User: What surface does this minibinder cover on its target, the late competence development protein ComFB from Desulfovibrionaceae?

Target: MTQQTLIIRGIDVGMIKNRNESRVAELLPQLMEEHYVDFIFDPLDIQDIYALSLNLIPAHYAQKGSIVLSDRLSDFEIRSRIRDAIERVLDNPTRADRS

Starting binder: SEERVARAIEALRDQFREFARQFGDPDTQRAIELAAESMLYILQRAVQNGMSSERYERRMQRLLKMYAEEPPELAPIFQELYDIVWDAFAELAQ

Backbone model:
Amino acid sequence: MTQQTLIIRGIDVGMIKNRNESRVAELLPQLMEEHYVDFIFDPLDIQDIYALSLNLIPAHYAQKGSIVLSDRLSDFEIRSRIRDAIERVLDNPTRADRS
Amino acid sequence: SEERVARAIEALRDQFREFARQFGDPDTQRAIELAAESMLYILQRAVQNGMSSERYERRMQRLLKMYAEEPPELAPIFQELYDIVWDAFAELAQ
């Protein structure tokens, strides 16, 4: 896999990432296994849940060497937002018959 | 109507926000607010889409289970939210 390179006036900004990305990637499979084991999520569903989860969670960016002033959200709140994302994806009318 | 449902949802949101304020612990208040918003979303979608009470109960019970398991000491509080929202569903679905 290739890492995306983003250059602005000669400065590489491609490493500036939302810290919540890895948290969602770790917690979403756990939630699905614990509470949604009887559901079928195709690849598009997974992508939609991941994207929506990140949209529902306040973004948390930091750059190397900088002091991050915003508070890290608890795992409870991250999980809550992921649950909301799952439920909203399940509300898609074309997906209503999967439950 | 959609306006009537929207007003009922806003009234419940205000009720749950006030209920959450009765708990002095900020983490408990936040947990109540998060659970309430999740439940109100399902309520709104259920009424808007004419969801059967069986399907509504399945979705809401899953949500209640998830919140009650972490942390388990708040389970009675989340059960109370569920009961209030269930009564609202029964009224709004008519």

Advisor: It covers a helical face running from target Phe76 to Asp91, plus a neighbouring patch around target His35, Tyr36 and Phe39. However plausible, the structures and binding effects discussed here are all computed, not measured. Each variant is compared with the parent, the best design so far.

User: For binding, is the binder's Tyr41→Asp variant an upgrade or a downgrade?

Advisor: A predicted upgrade, and it becomes the parent. In helix 2, the tyrosine rests against target Arg88 and hydrogen-bonds to target Asp91. Aspartate instead forms a salt bridge with Arg88, which probably outweighs its closeness to the target's negative Asp84. Binder Ile42 and Arg45 also gain packing.

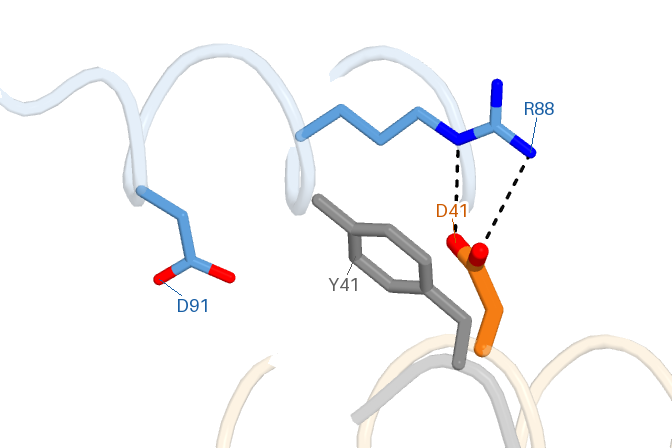
Tyr41→Asp, with the old side chain gray, the new one orange, and target Arg88 and Asp91 blue. In every panel, a dashed line is a polar contact in that particular model; the text goes by what most predictions agree on, which may be fewer bonds.

User: Does Arg59→Glu make it bind better?

Advisor: No, predicted binding is far worse. This helix 3 arginine pairs with target Glu87 and Asp91. Glutamate would presumably repel both, though the variant cannot be placed reliably enough to tell.

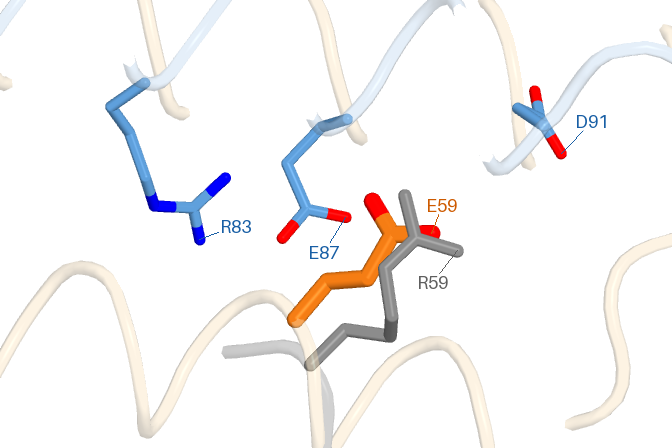
Arg59→Glu with target Arg83, Glu87 and Asp91.

User: Is Leu63→Ala likely to harm binding?

Advisor: Yes, the predicted harm is large. The helix 3 leucine only grazes target Arg83, and alanine makes no lasting contact. Binder Ile42 and Arg62 lose contacts too, so leucine may support the surrounding interface.

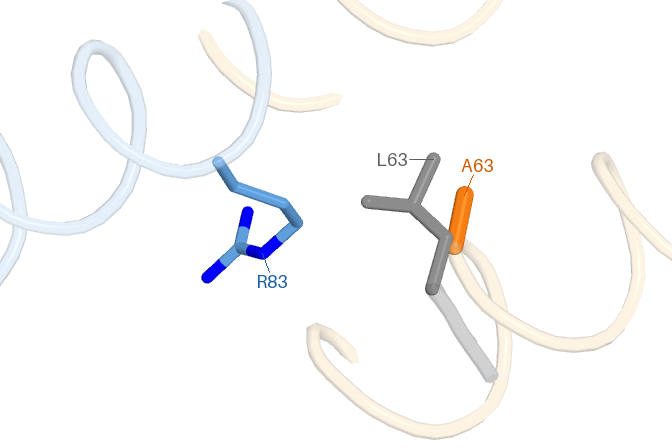
Leu63→Ala with target Arg83.

User: Is Glu70→Ile an upgrade or a downgrade?

Advisor: A computed downgrade. This loop position still lies against target Phe76, but loses its salt bridges to target Arg79 and Arg83, which probably explains the cost.

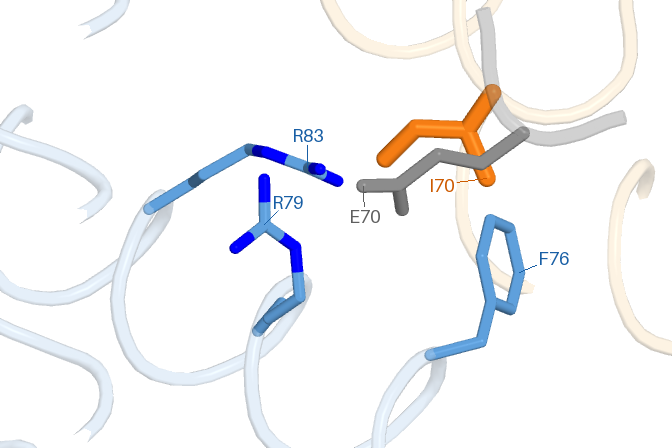
Glu70→Ile with target Phe76, Arg79 and Arg83.

User: Quick question: does Arg59→Lys improve binding?

Advisor: Yes, predicted binding goes up, making this the new parent. Lysine keeps both salt bridges, to target Glu87 and Asp91, and adds packing against the latter. It may fit the same charge more snugly, although binder Ile42 and Arg62 give up some contacts.

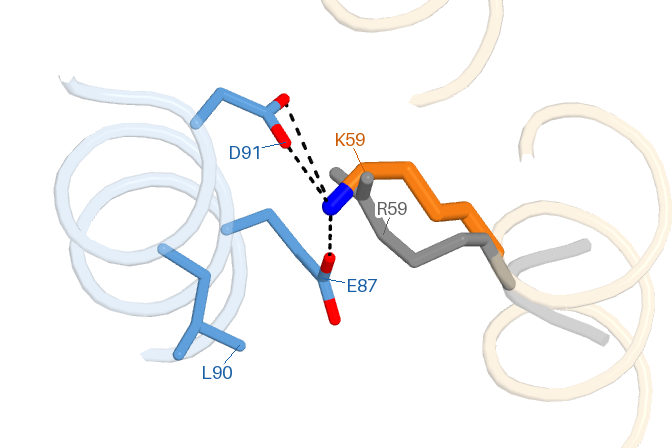
Arg59→Lys with target Glu87, Leu90 and Asp91.

User: Is Leu34→Gln likely to be harmful?

Advisor: Yes, it is expected to weaken binding. From helix 2, leucine covers target Phe76, Glu77 and Ser80. Glutamine trades the Glu77 contact for a hydrogen bond to target Arg81, and binder Arg30 loses its salt bridge. A nonpolar side chain seems to suit this spot better.

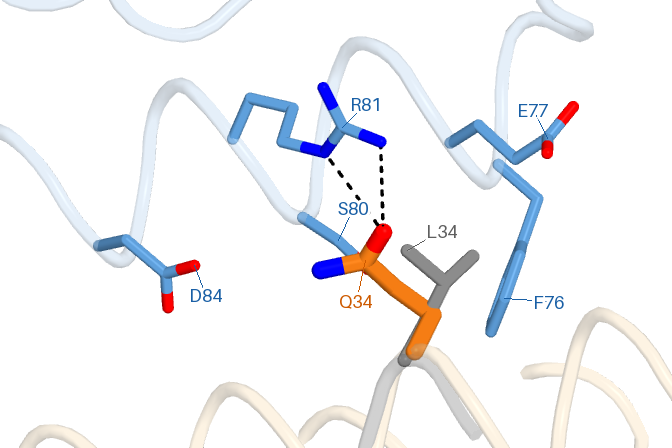
Leu34→Gln with target Phe76, Glu77, Ser80, Arg81 and Asp84.

User: Is Glu70→Asp a step up or down?

Advisor: Neither; it is a predicted sideways move, so the parent stays. Aspartate still touches target Phe76 and pairs with target Arg79. Set beside isoleucine, this suggests that charge matters more here than length.

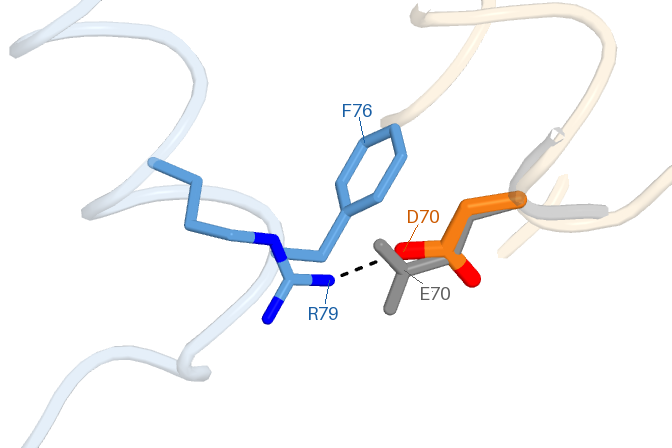
Glu70→Asp with target Phe76 and Arg79.

User: Does Arg45→Val strengthen binding?

Advisor: No, modelled binding falls sharply. The helix 2 arginine lies against target Arg88 and Asp91, forming a salt bridge with the aspartate. Valine still touches Asp91, but cannot pair with its charge, a likely cause of the drop.

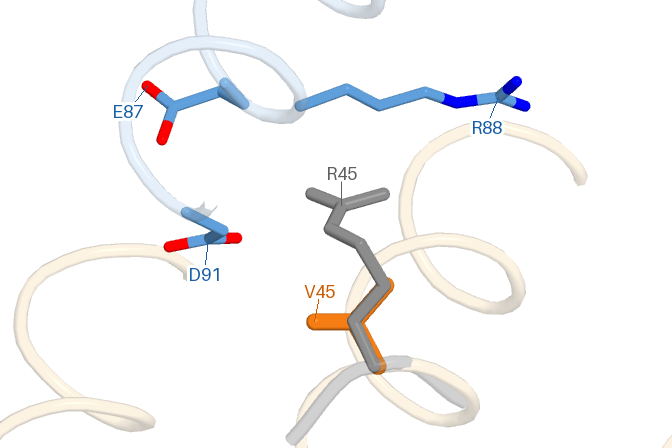
Arg45→Val with target Glu87, Arg88 and Asp91.

User: Would Arg30→Leu hurt?

Advisor: Yes, it is predicted to bind worse. This helix 2 position swaps a salt bridge with target Glu77 for simple packing, apparently a poor exchange beside a carboxylate.

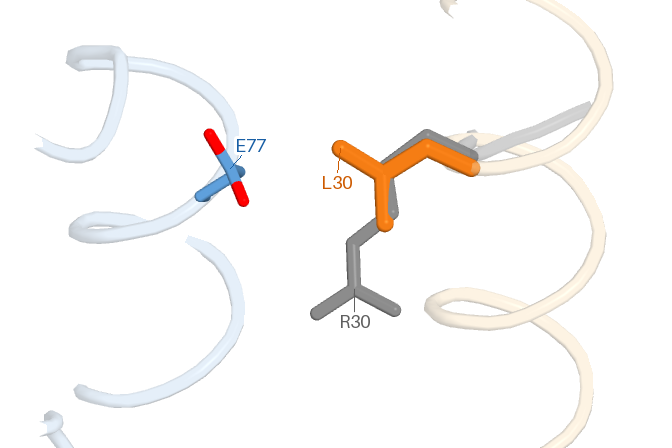
Arg30→Leu with target Glu77.

User: Upgrade or downgrade for Arg55→Val?

Advisor: Neither, as modelled, and it is not kept. The helix 3 arginine hydrogen-bonds to the backbone of target Leu90 and pairs with target Asp91, while valine has no stable partner. The contacts don't explain why that loss is tolerated.

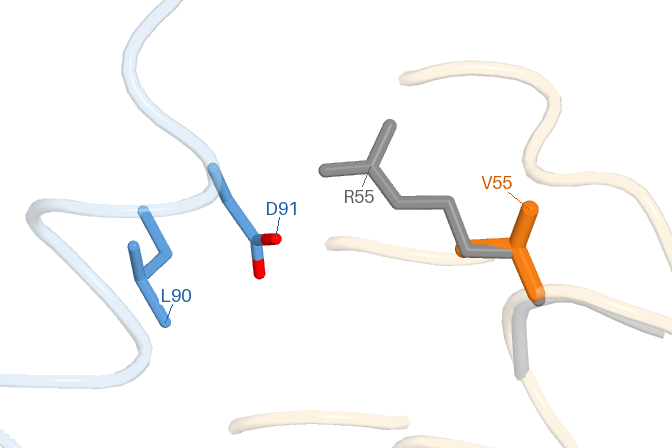
Arg55→Val with target Leu90 and Asp91.

User: Does Arg45→Gln make it bind better?

Advisor: No, it is predicted to bind far worse. Glutamine preserves the packing against target Arg88 and Asp91 but not the salt bridge, and binder Leu34 slips off target Ser80. Together with valine, this points to a need for positive charge.

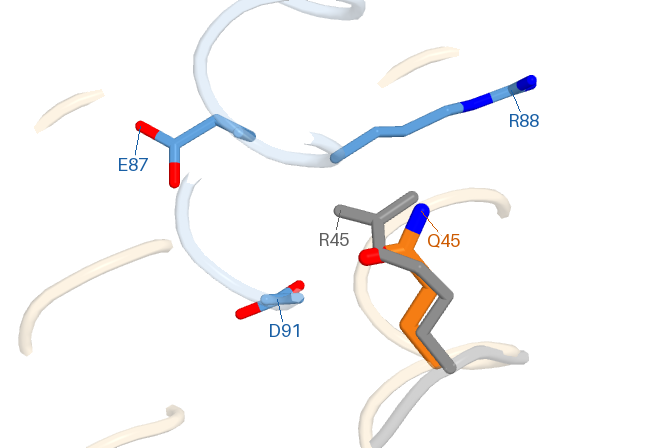
Arg45→Gln with target Glu87, Arg88 and Asp91.

User: Is Met66→Phe likely to be harmful?

Advisor: No, it is predicted to help, and it becomes the parent. In helix 3, methionine touches target His35, Tyr36 and Arg83. Phenylalanine leaves Tyr36, keeps the other two, and reaches target Leu31, Phe76, Arg79 and Ser80. The ring seems to fill the space between two target helices well enough to offset binder Glu70 losing its salt bridge to Arg79.

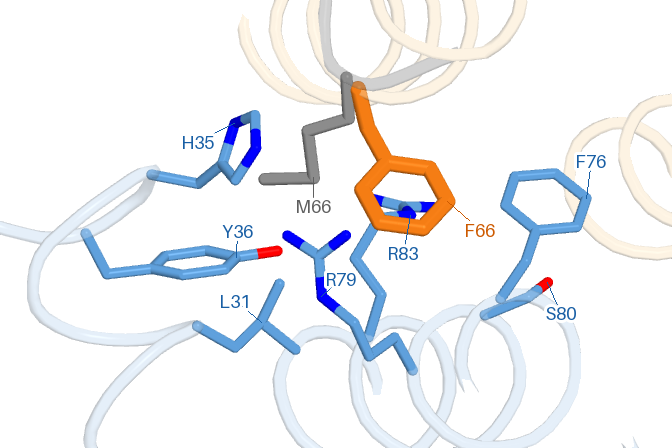
Met66→Phe with target Leu31, His35, Tyr36, Phe76, Arg79, Ser80 and Arg83.

User: Is Arg17→Gly an upgrade or a downgrade?

Advisor: Neither; computed binding is about level, and the parent stands. This position is in helix 1, where neither residue holds a contact with the target.

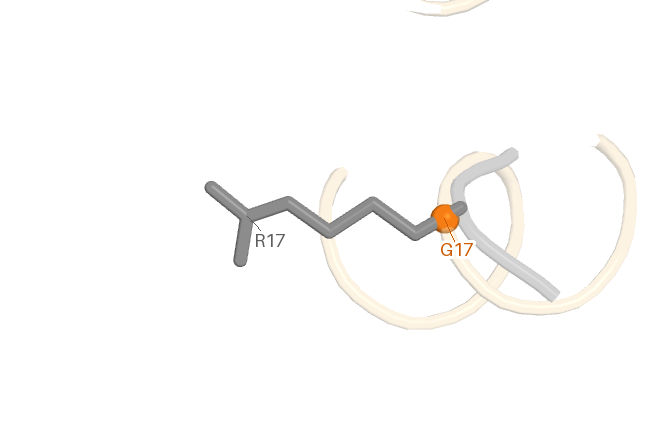
Arg17→Gly, with no target residue near enough to draw.

User: Quick question: does Ile42→Leu improve binding?

Advisor: No, predicted binding goes down. The helix 2 isoleucine brushes target Arg83, and leucine loses even that. Binder Arg62 ends up near that like-charged arginine, and binder Lys59 loses packing against target Glu87, so the cost may be indirect.

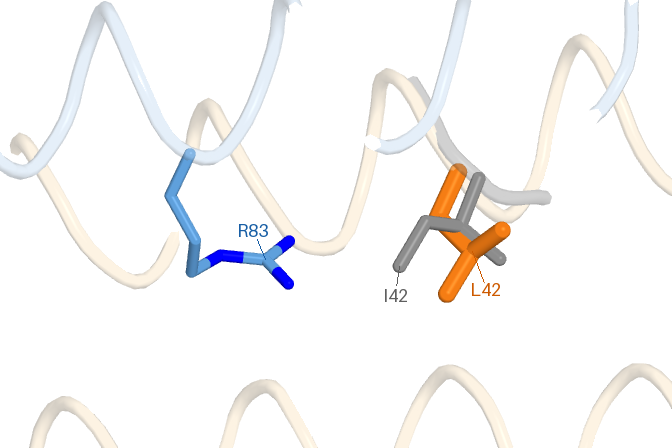
Ile42→Leu with target Arg83.

User: Is Ala6→Gln likely to do harm?

Advisor: No, it is expected to be neutral, and it is not carried forward. Neither side chain engages the target from this site in helix 1.

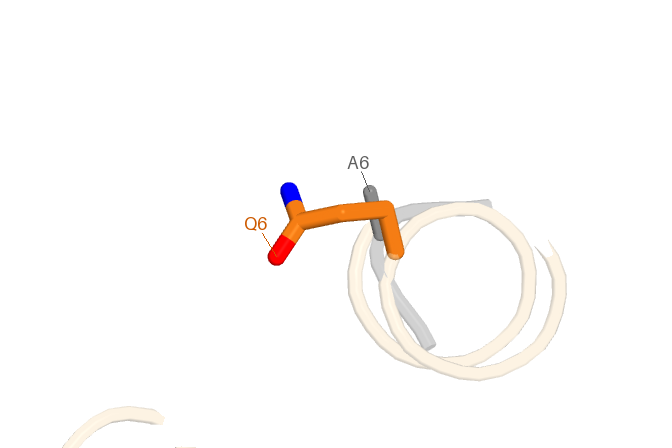
Ala6→Gln, with no target residue close enough to show.

User: Is Lys65→Leu a step up or down?

Advisor: A predicted step sideways, leaving the parent unchanged. The helix 3 lysine only skims target Glu34 and His35, and leucine skims just His35, so little seems at stake. Binder Glu70 loses its packing against target Phe76 without evident cost.

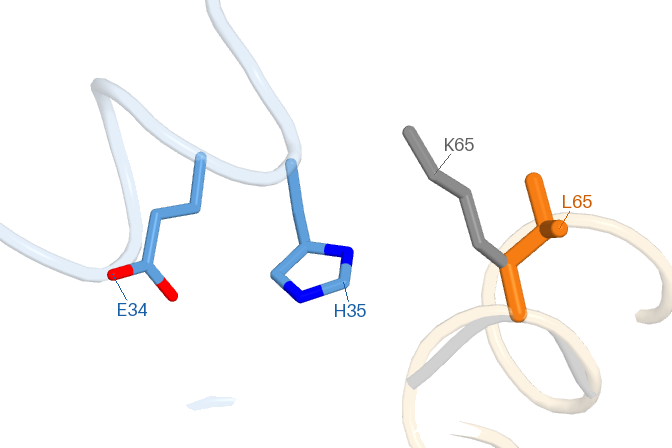
Lys65→Leu with target Glu34 and His35.

User: Does Phe66→Leu make it bind better?

Advisor: No, computed binding is far weaker. Of the ring's partners on both target helices, leucine retains only Arg83, and binder Lys59 and Glu69 lose hydrogen bonds. Being hydrophobic is apparently not enough without the reach.

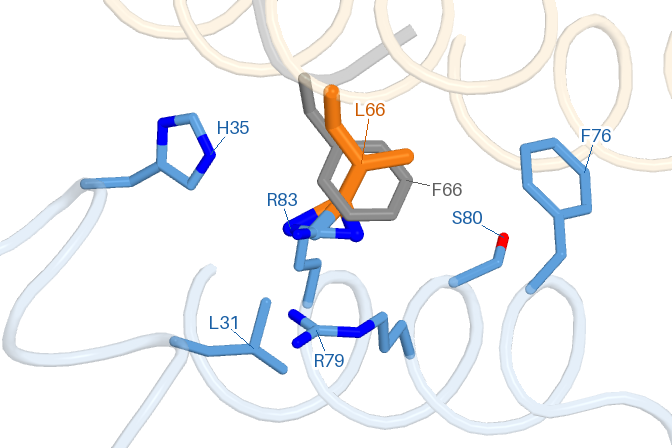
Phe66→Leu with target Leu31, His35, Phe76, Arg79, Ser80 and Arg83.

User: Is Leu63→Lys likely to be harmful?

Advisor: Yes, severely so in the prediction. In this parent, leucine rests against target Arg83. Lysine gains a salt bridge with target Asp84 but puts a positive charge beside that arginine, and binder Phe66 loses touch with target Leu31 and Ser80. As with alanine, removing leucine seems to unsettle the nearby packing.

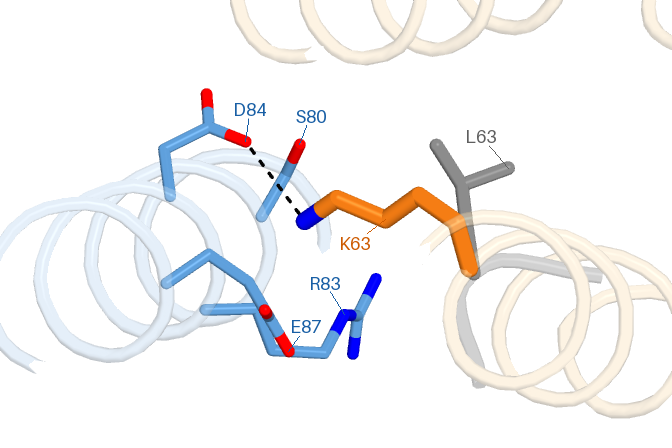
Leu63→Lys with target Ser80, Arg83, Asp84 and Glu87.

User: Which design comes out best overall?

Advisor: The one carrying Tyr41→Asp/Arg59→Lys/Met66→Phe. It is predicted to bind far better than the start, with a confidently modelled interface.

Its sequence: SEERVARAIEALRDQFREFARQFGDPDTQRAIELAAESMLDILQRAVQNGMSSERYERKMQRLLKFYAEEPPELAPIFQELYDIVWDAFAELAQ

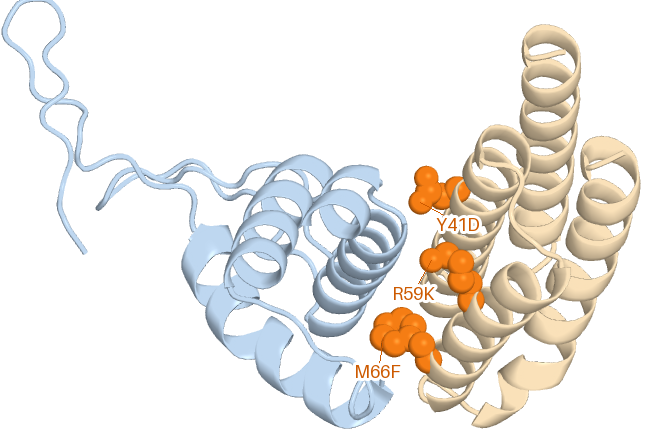
The whole final complex, with the target pale blue, the binder pale orange, and the side chains from Tyr41→Asp/Arg59→Lys/Met66→Phe as orange spheres.

User: So what does this target want from a binder?

Advisor: The predictions favor nonpolar packing flanked by matching charges, supplied mainly by binder helices 2 and 3. For packing, they favor an aromatic ring at binder position 66 to span the two target helices, Leu34 against target Phe76, and Leu63 beside target Arg83. Binder Ile42 is preferred to leucine despite its scant contact.

For charge, they favor binder Arg45 and Lys59 facing the target's acidic Glu87 and Asp91 patch, binder Asp41 opposite target Arg88, and binder Arg30 opposite target Glu77. Either acid at binder position 70 fares better than isoleucine, though that comparison predates Phe66.

They disfavor removing or reversing those charges, shrinking the ring at binder position 66, putting glutamine at 34, or placing a small or positive residue at 63. Binder positions 6, 17, 55 and 65 accept the mutations tried with little predicted change in binding.